# Substitutions in a minibinder against NifB

The target is the FeMo cofactor biosynthesis protein NifB from Clostridium.

Target sequence: MSYKVAFASTDGKVVNEHFGRARQFHIVEIDDKDYKVIESRENIPPCNDFQHTEDGIINSIKLIEDCKAVFIARIGQGALNEVEASGIQAIEAPYFIEDIIDNLINSKVKLFDERE

Starting binder: QPYEYRAVEFETKSGETWRAVANYDDGEYEFFLYFGRDNRDLRPPLSPREQLLQLLGFSEEDADEVERLGRQGDLEAVERIIQNQ

In silico complex, binder last:
Amino acid sequence: MSYKVAFASTDGKVVNEHFGRARQFHIVEIDDKDYKVIESRENIPPCNDFQHTEDGIINSIKLIEDCKAVFIARIGQGALNEVEASGIQAIEAPYFIEDIIDNLINSKVKLFDERE
Amino acid sequence: QPYEYRAVEFETKSGETWRAVANYDDGEYEFFLYFGRDNRDLRPPLSPREQLLQLLGFSEEDADEVERLGRQGDLEAVERIIQNQ
């Protein structure tokens, strides 16, 4: 049983991007006791000088709609509501991605659906 | 080369591994501090100041100074102060 998670990061090492300004998401597949880096997906940030709309938020959500969770440095309440209404858990975790992955694999932090 | 973030990993005198992140945002850094890899525990975020006071035993004055340095992105100074505590 595997699932995907997205990380808002400029380099795949630290979650350093706010959801509204993230230019890419790194996609990792988590399987029980292992993980695999899948790809980076380029994103047009929802909150930039020329786009600050709900449509931009929805487009970013579509980019990661296959993910169970998205890890970001910060997320505004409006974007949070939209992300979670789409079935994606949004987690503010401005930390090293390797720590987040270790916690997911070692079941120290369980995503909402996994608790079932 | 301008980076959008700075990050360090260090050990305290008690052997605990800590990590700090300074994430640049509109003229200053957002400073984050947390237990590192050895605990494998992403604790709910206390502020860096609260962690310095409650987990690392800093005085209010010294915790304020570490937080100030972290918000300036001076993580080498943050590391030095925490390691010398």

All structures here are computed models, and the binding outcomes are predictions drawn from them, not measurements.

## V21Y and R37Y

V21Y with R37Y likely makes the binder far looser than the starting design, and no reliable complex emerges. Binder Val21 originally rests against target Val14 and Phe96, while binder Arg37 pairs with target Glu98 and Asp102. Tyrosine may be too bulky at strand position 21, but neither substitution is tested alone. Both are dropped.

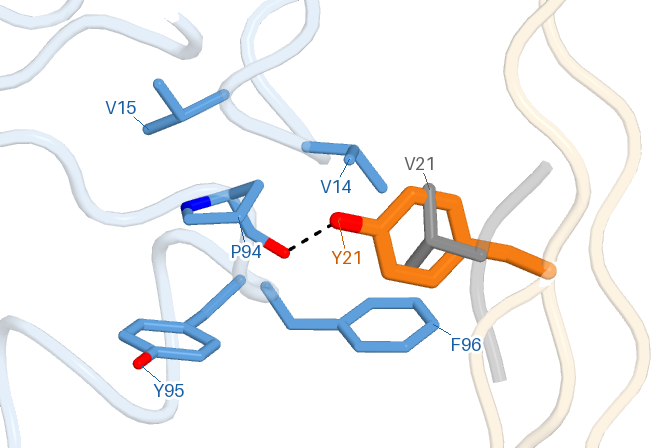
V21Y, with the old side chain gray, the new one orange, and target residues including Val14 and Phe96 blue. In every panel, a dashed line is a polar contact in that particular model; the discussion ignores those that don't recur across predictions.

## R37N and D41L

The predicted call on R37N with D41L: enhanced binding. In the binder loop, Asn37 gives up the salt bridges to target Glu98 and Asp102. Binder Asp41 has no stable partner, whereas Leu41 lies against target Tyr95 and Asp99, its backbone hydrogen bonding to Asn103. The added nonpolar contact may outweigh the lost charge pairs. This variant becomes the working design.

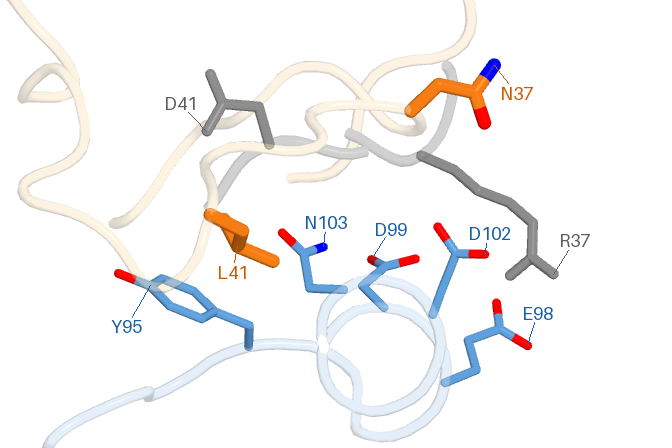
D41L and R37N with target Tyr95, Glu98, Asp99, Asp102 and Asn103.

## V21T

V21T appears to improve binding in the model. Binder Val21 contacts target Phe96, while the similarly sized but more polar threonine only grazes target Val14 and Asn16. The binder shifts: its Ala7 leaves Phe96, its Tyr5 meets target Thr10, and its Tyr3 gains hydrogen bonds to target Thr10 and Glu17. The benefit probably comes from this repositioning. V21T is carried forward.

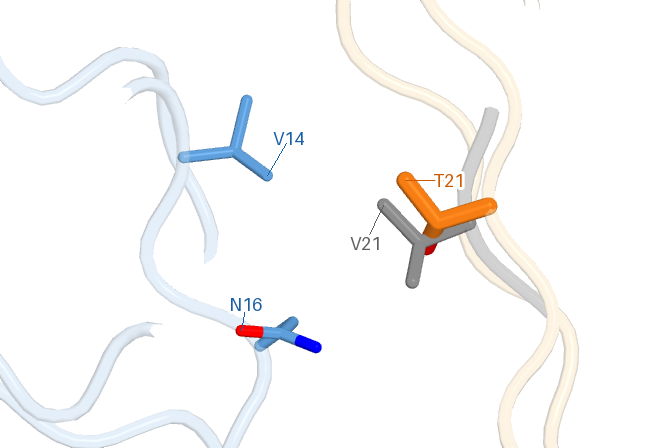
V21T near target Val14 and Asn16, with the old binder laid onto the new pose.

## Y5F and D26N

Bearing Y5F and D26N, the binder is predicted to bind far less strongly, with no dependable placement on the target. Phe5 lacks the hydroxyl with which binder Tyr5 can hydrogen bond to target Asp11. Asn26 lacks the charge that pairs binder Asp26 with target Arg21. Either loss could be responsible, and the working design stays unchanged.

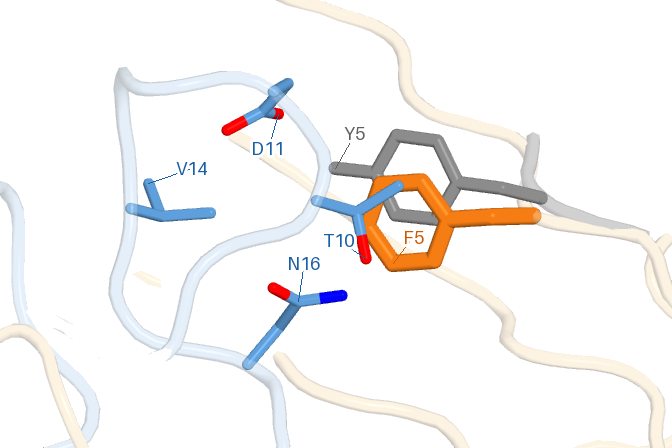
Y5F laid onto the earlier pose, beside target Thr10, Asp11, Val14 and Asn16.

## Y3A and G36L

With Y3A and G36L, the modeled interaction is severely undermined and its geometry uncertain. Alanine cannot replace binder Tyr3's hydrogen bonds to target Thr10 and Glu17, and offers little surface to Arg23. Binder Gly36 only skims target Phe96 and Asp99. Losing the tyrosine is a plausible cause, although leucine could also disturb the loop. Neither is kept.

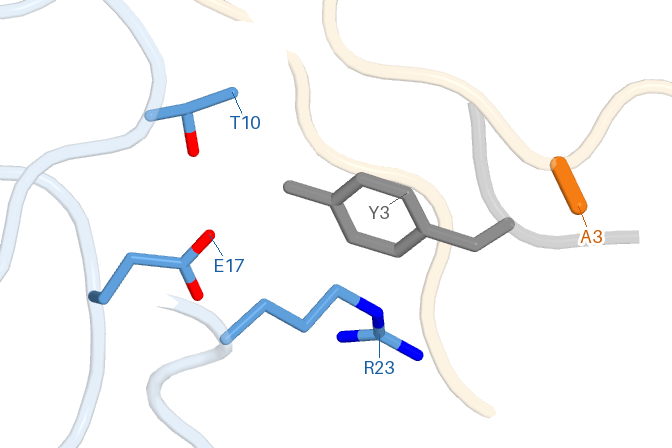
Y3A laid onto the earlier pose, beside target Thr10, Glu17 and Arg23.

## Y3R and D38E

Y3R with D38E likely gives a looser binder than the working design. Binder Tyr3 engages target Thr10, Glu17 and Arg23, and binder Asp38 sits against target Tyr95. Neither replacement holds a lasting contact, which may explain the decline. The variant is set aside.

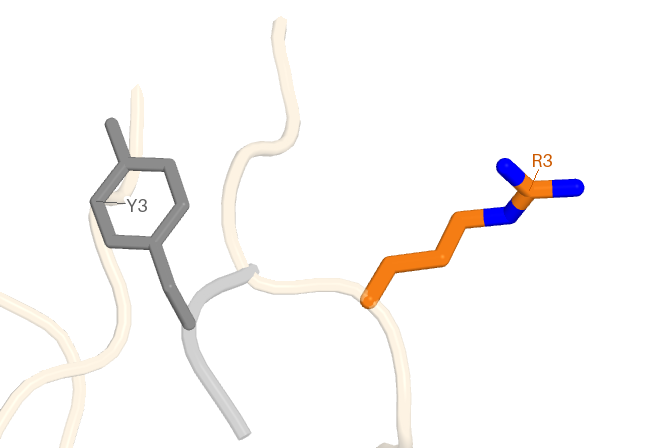
Y3R, with the old binder laid onto the new pose and no target residue near enough to draw.

## R19E and R43A

For R19E with R43A, the prediction is sharply reduced binding, without a trustworthy bound structure. Binder Arg19 forms a salt bridge with target Asp11 and lies across Val14 and Phe96, while binder Arg43 only brushes target Tyr95. Glu19 may be repelled by Asp11, though R43A could contribute. Both arginines stay.

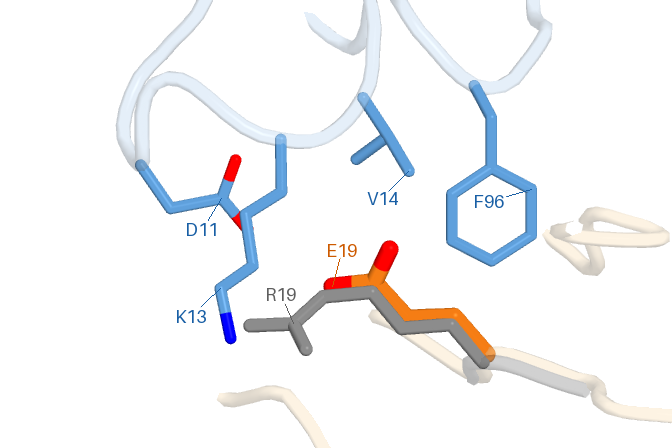
R19E laid onto the earlier pose, beside target Asp11, Lys13, Val14 and Phe96.

## D25N and E30D

D25N with E30D appears to have essentially no effect on computed binding. Binder Asn25 still touches target Arg21 but loses the salt bridge. The shorter binder Asp30 gives up glutamate's hydrogen bond to target His18 and salt bridge to Arg74. These polar contacts from the strands seem to add little, perhaps because water competes for them. The working design stands.

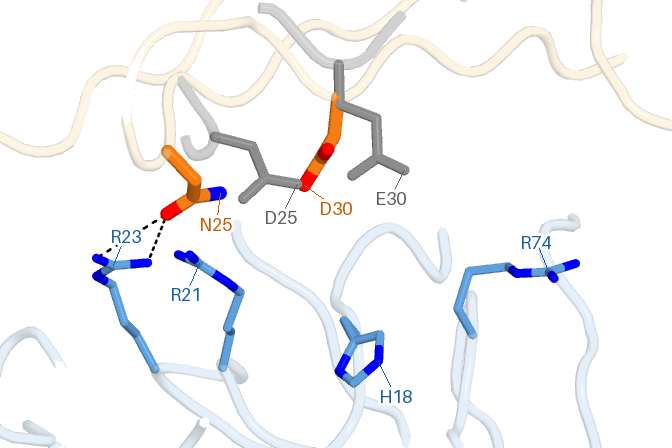
E30D and D25N with target His18, Arg21, Arg23 and Arg74.

## R19L

Bearing R19L, the binder is expected to bind with about the same strength. Leucine preserves the packing against target Val14 and Phe96, and sheds both the salt bridge to target Asp11 and the like charge near Lys13. Those electrostatic changes may cancel, or packing may be this strand position's main job. Arg19 is retained.

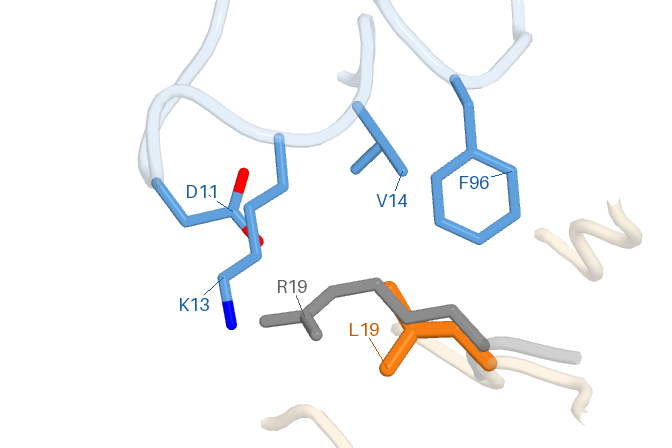
R19L with target Asp11, Lys13, Val14 and Phe96.

## F35K and G36R

Due to F35K and G36R, the predicted interaction is reinforced. Binder position 35 remains at the fringe of target Phe96 and Asp99. Where binder Gly36 hardly reaches the surface, Arg36 lies against Phe96 and forms salt bridges with target Glu98 and Asp99. That added reach may help, but the gain belongs to the pair. Both enter the working design.

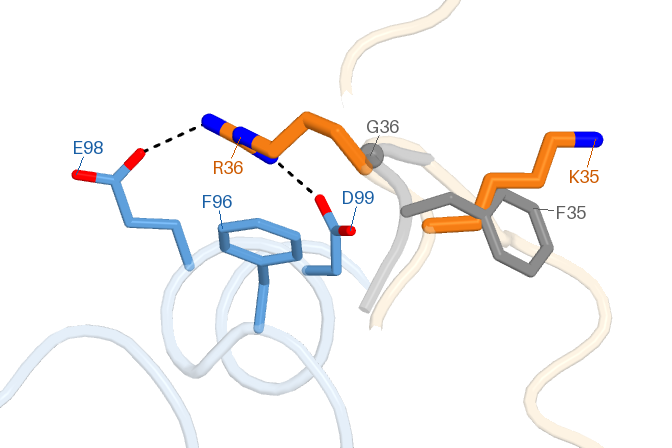
G36R and F35K with target Phe96, Glu98 and Asp99.

## D38N and P45I

D38N with P45I likely leaves the binder neither tighter nor looser. Binder position 38 stays marginal, while Ile45 keeps proline's contact with target Pro94 and adds target Glu92. Elsewhere, binder Asn23 loses its hydrogen bond to the backbone of target Asn16, so gains and losses may balance. Neither substitution is adopted.

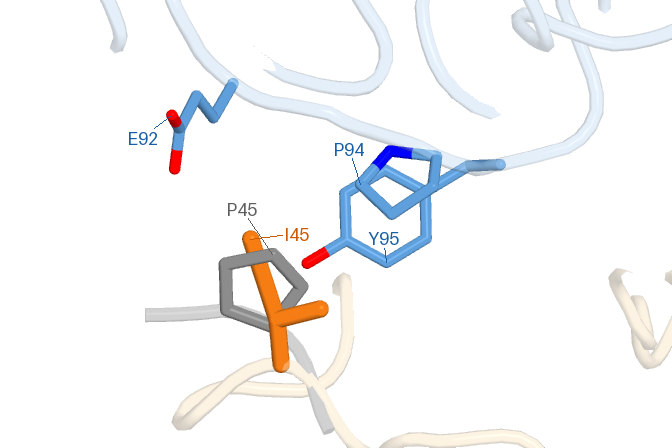
P45I with target Glu92, Pro94 and Tyr95.

## K35I

The computed call on K35I: reduced binding. Binder Lys35 only grazes target Phe96 and Asp99, and Ile35 has no consistent partner, so direct contacts do not explain the result. Longer-range attraction between lysine and the nearby acidic surface is one possibility. Lys35 stays.

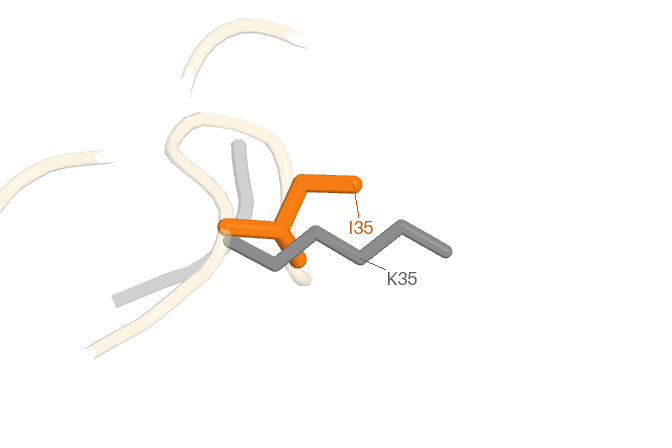
K35I, with the old binder laid onto the new pose and no target residue within drawing range.

## R36E

R36E appears to leave modeled binding about where it is. Binder Glu36 still rests on target Phe96, but loses the salt bridges to Glu98 and Asp99 and brings a like charge near Glu98. The backbone of binder Asp38 gains a hydrogen bond to target Asp99. Tolerance of this reversal suggests that packing matters more than charge at position 36. The working design keeps Arg36.

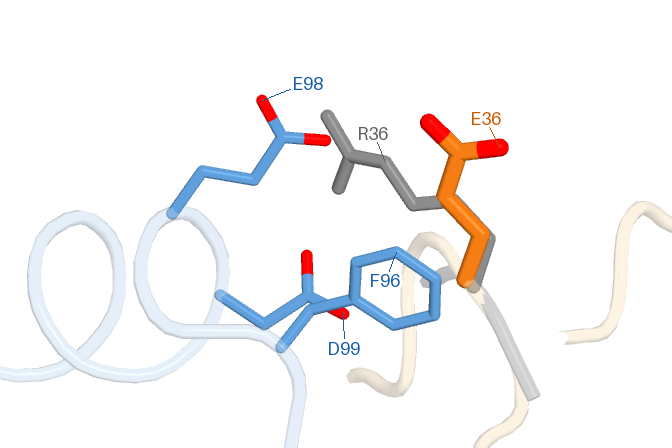
R36E with target Phe96, Glu98 and Asp99.

## D38P and L42F

Carrying D38P and L42F, the binder has roughly unchanged predicted affinity. Binder Pro38 settles against target Asp99, which aspartate only brushes. Binder Phe42, like leucine, hydrogen bonds to target Tyr95 through its backbone, which may explain why the side chain can vary. Neither substitution is carried forward.

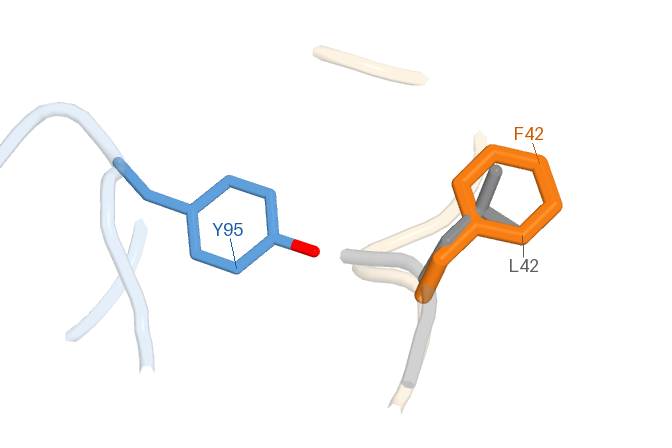
L42F beside target Tyr95.

## Y34R

Due to Y34R, the computed interaction is undermined. From the third strand, binder Tyr34 contacts target Val14, Val15, Pro94, Tyr95 and Phe96, and hydrogen bonds to the Val15 backbone. Arginine keeps only Pro94 and Tyr95, bonding to the Pro94 backbone instead. A flexible, charged chain probably fills this largely nonpolar site less well than an aromatic ring. Tyr34 stays.

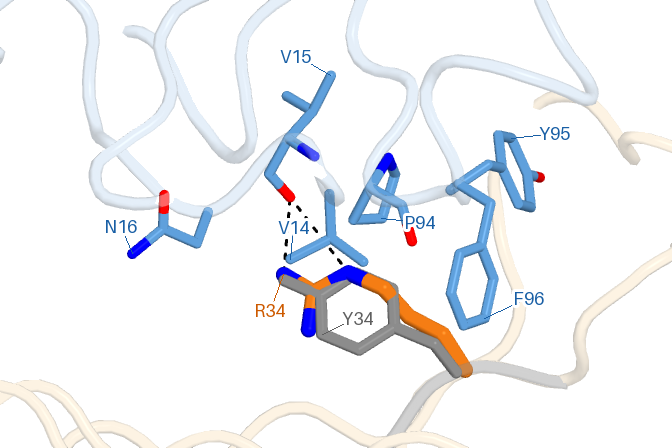
Y34R with target Val14, Val15, Asn16, Pro94, Tyr95 and Phe96.

## Y3R and F32M

Y3R with F32M likely makes the binder no tighter or looser than the working design. Binder Arg3 loses tyrosine's bond to target Thr10 but pairs with Glu17 and bonds to the Arg21 backbone, despite the like charge of target Arg23. Binder position 32 moves from target Asn16 and Ala73 to Pro94. Arg3 finds partners here that it lacks alongside D38E, so its fit seems to depend on context. The variant is not adopted.

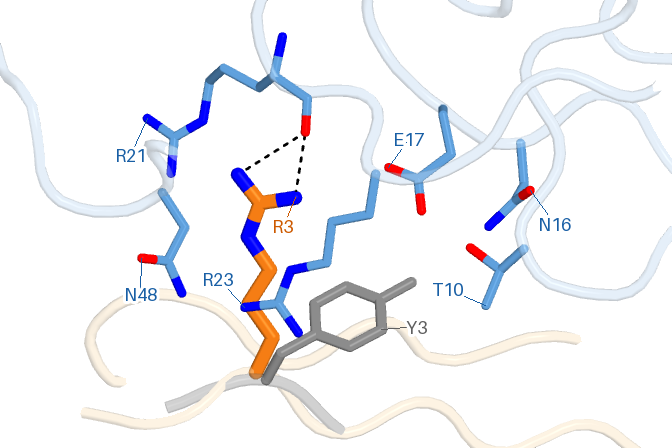
Y3R with target residues including Thr10, Glu17, Arg21 and Arg23.

## What the predictions favor

The best design carries V21T, F35K, G36R, R37N and D41L, and is predicted to bind far better than the start, in a confidently modeled complex.

Final sequence: QPYEYRAVEFETKSGETWRATANYDDGEYEFFLYKRNDNRLLRPPLSPREQLLQLLGFSEEDADEVERLGRQGDLEAVERIIQNQ

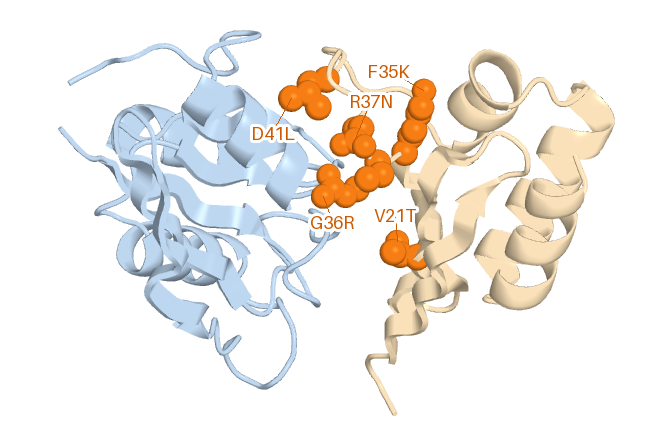
The final complex, with the target pale blue, the binder pale orange and side chains that differ from the start as orange spheres.

The predictions favor covering the target's nonpolar patch around Val14, Pro94, Tyr95 and Phe96. On the binder, this means tyrosine at 34, a side chain long enough to pack at 19 (arginine or leucine) and at 36 (arginine or glutamate), and leucine at 41, tested only together with Asn37. Threonine is preferred to valine at 21, and lysine to isoleucine at 35. Binder Tyr3 and Tyr5 supply hydrogen bonds around target Thr10, Asp11 and Glu17, although neither is varied alone. Salt bridges from binder positions 19, 25, 30 and 36 appear dispensable in the variants tried.

The models argue directly against Y34R and K35I. Paired substitutions also suggest avoiding a bulky ring at binder position 21, an acid at 19, alanine at 3 and removal of the hydroxyl at 5, though in each case the accompanying change may account for the loss.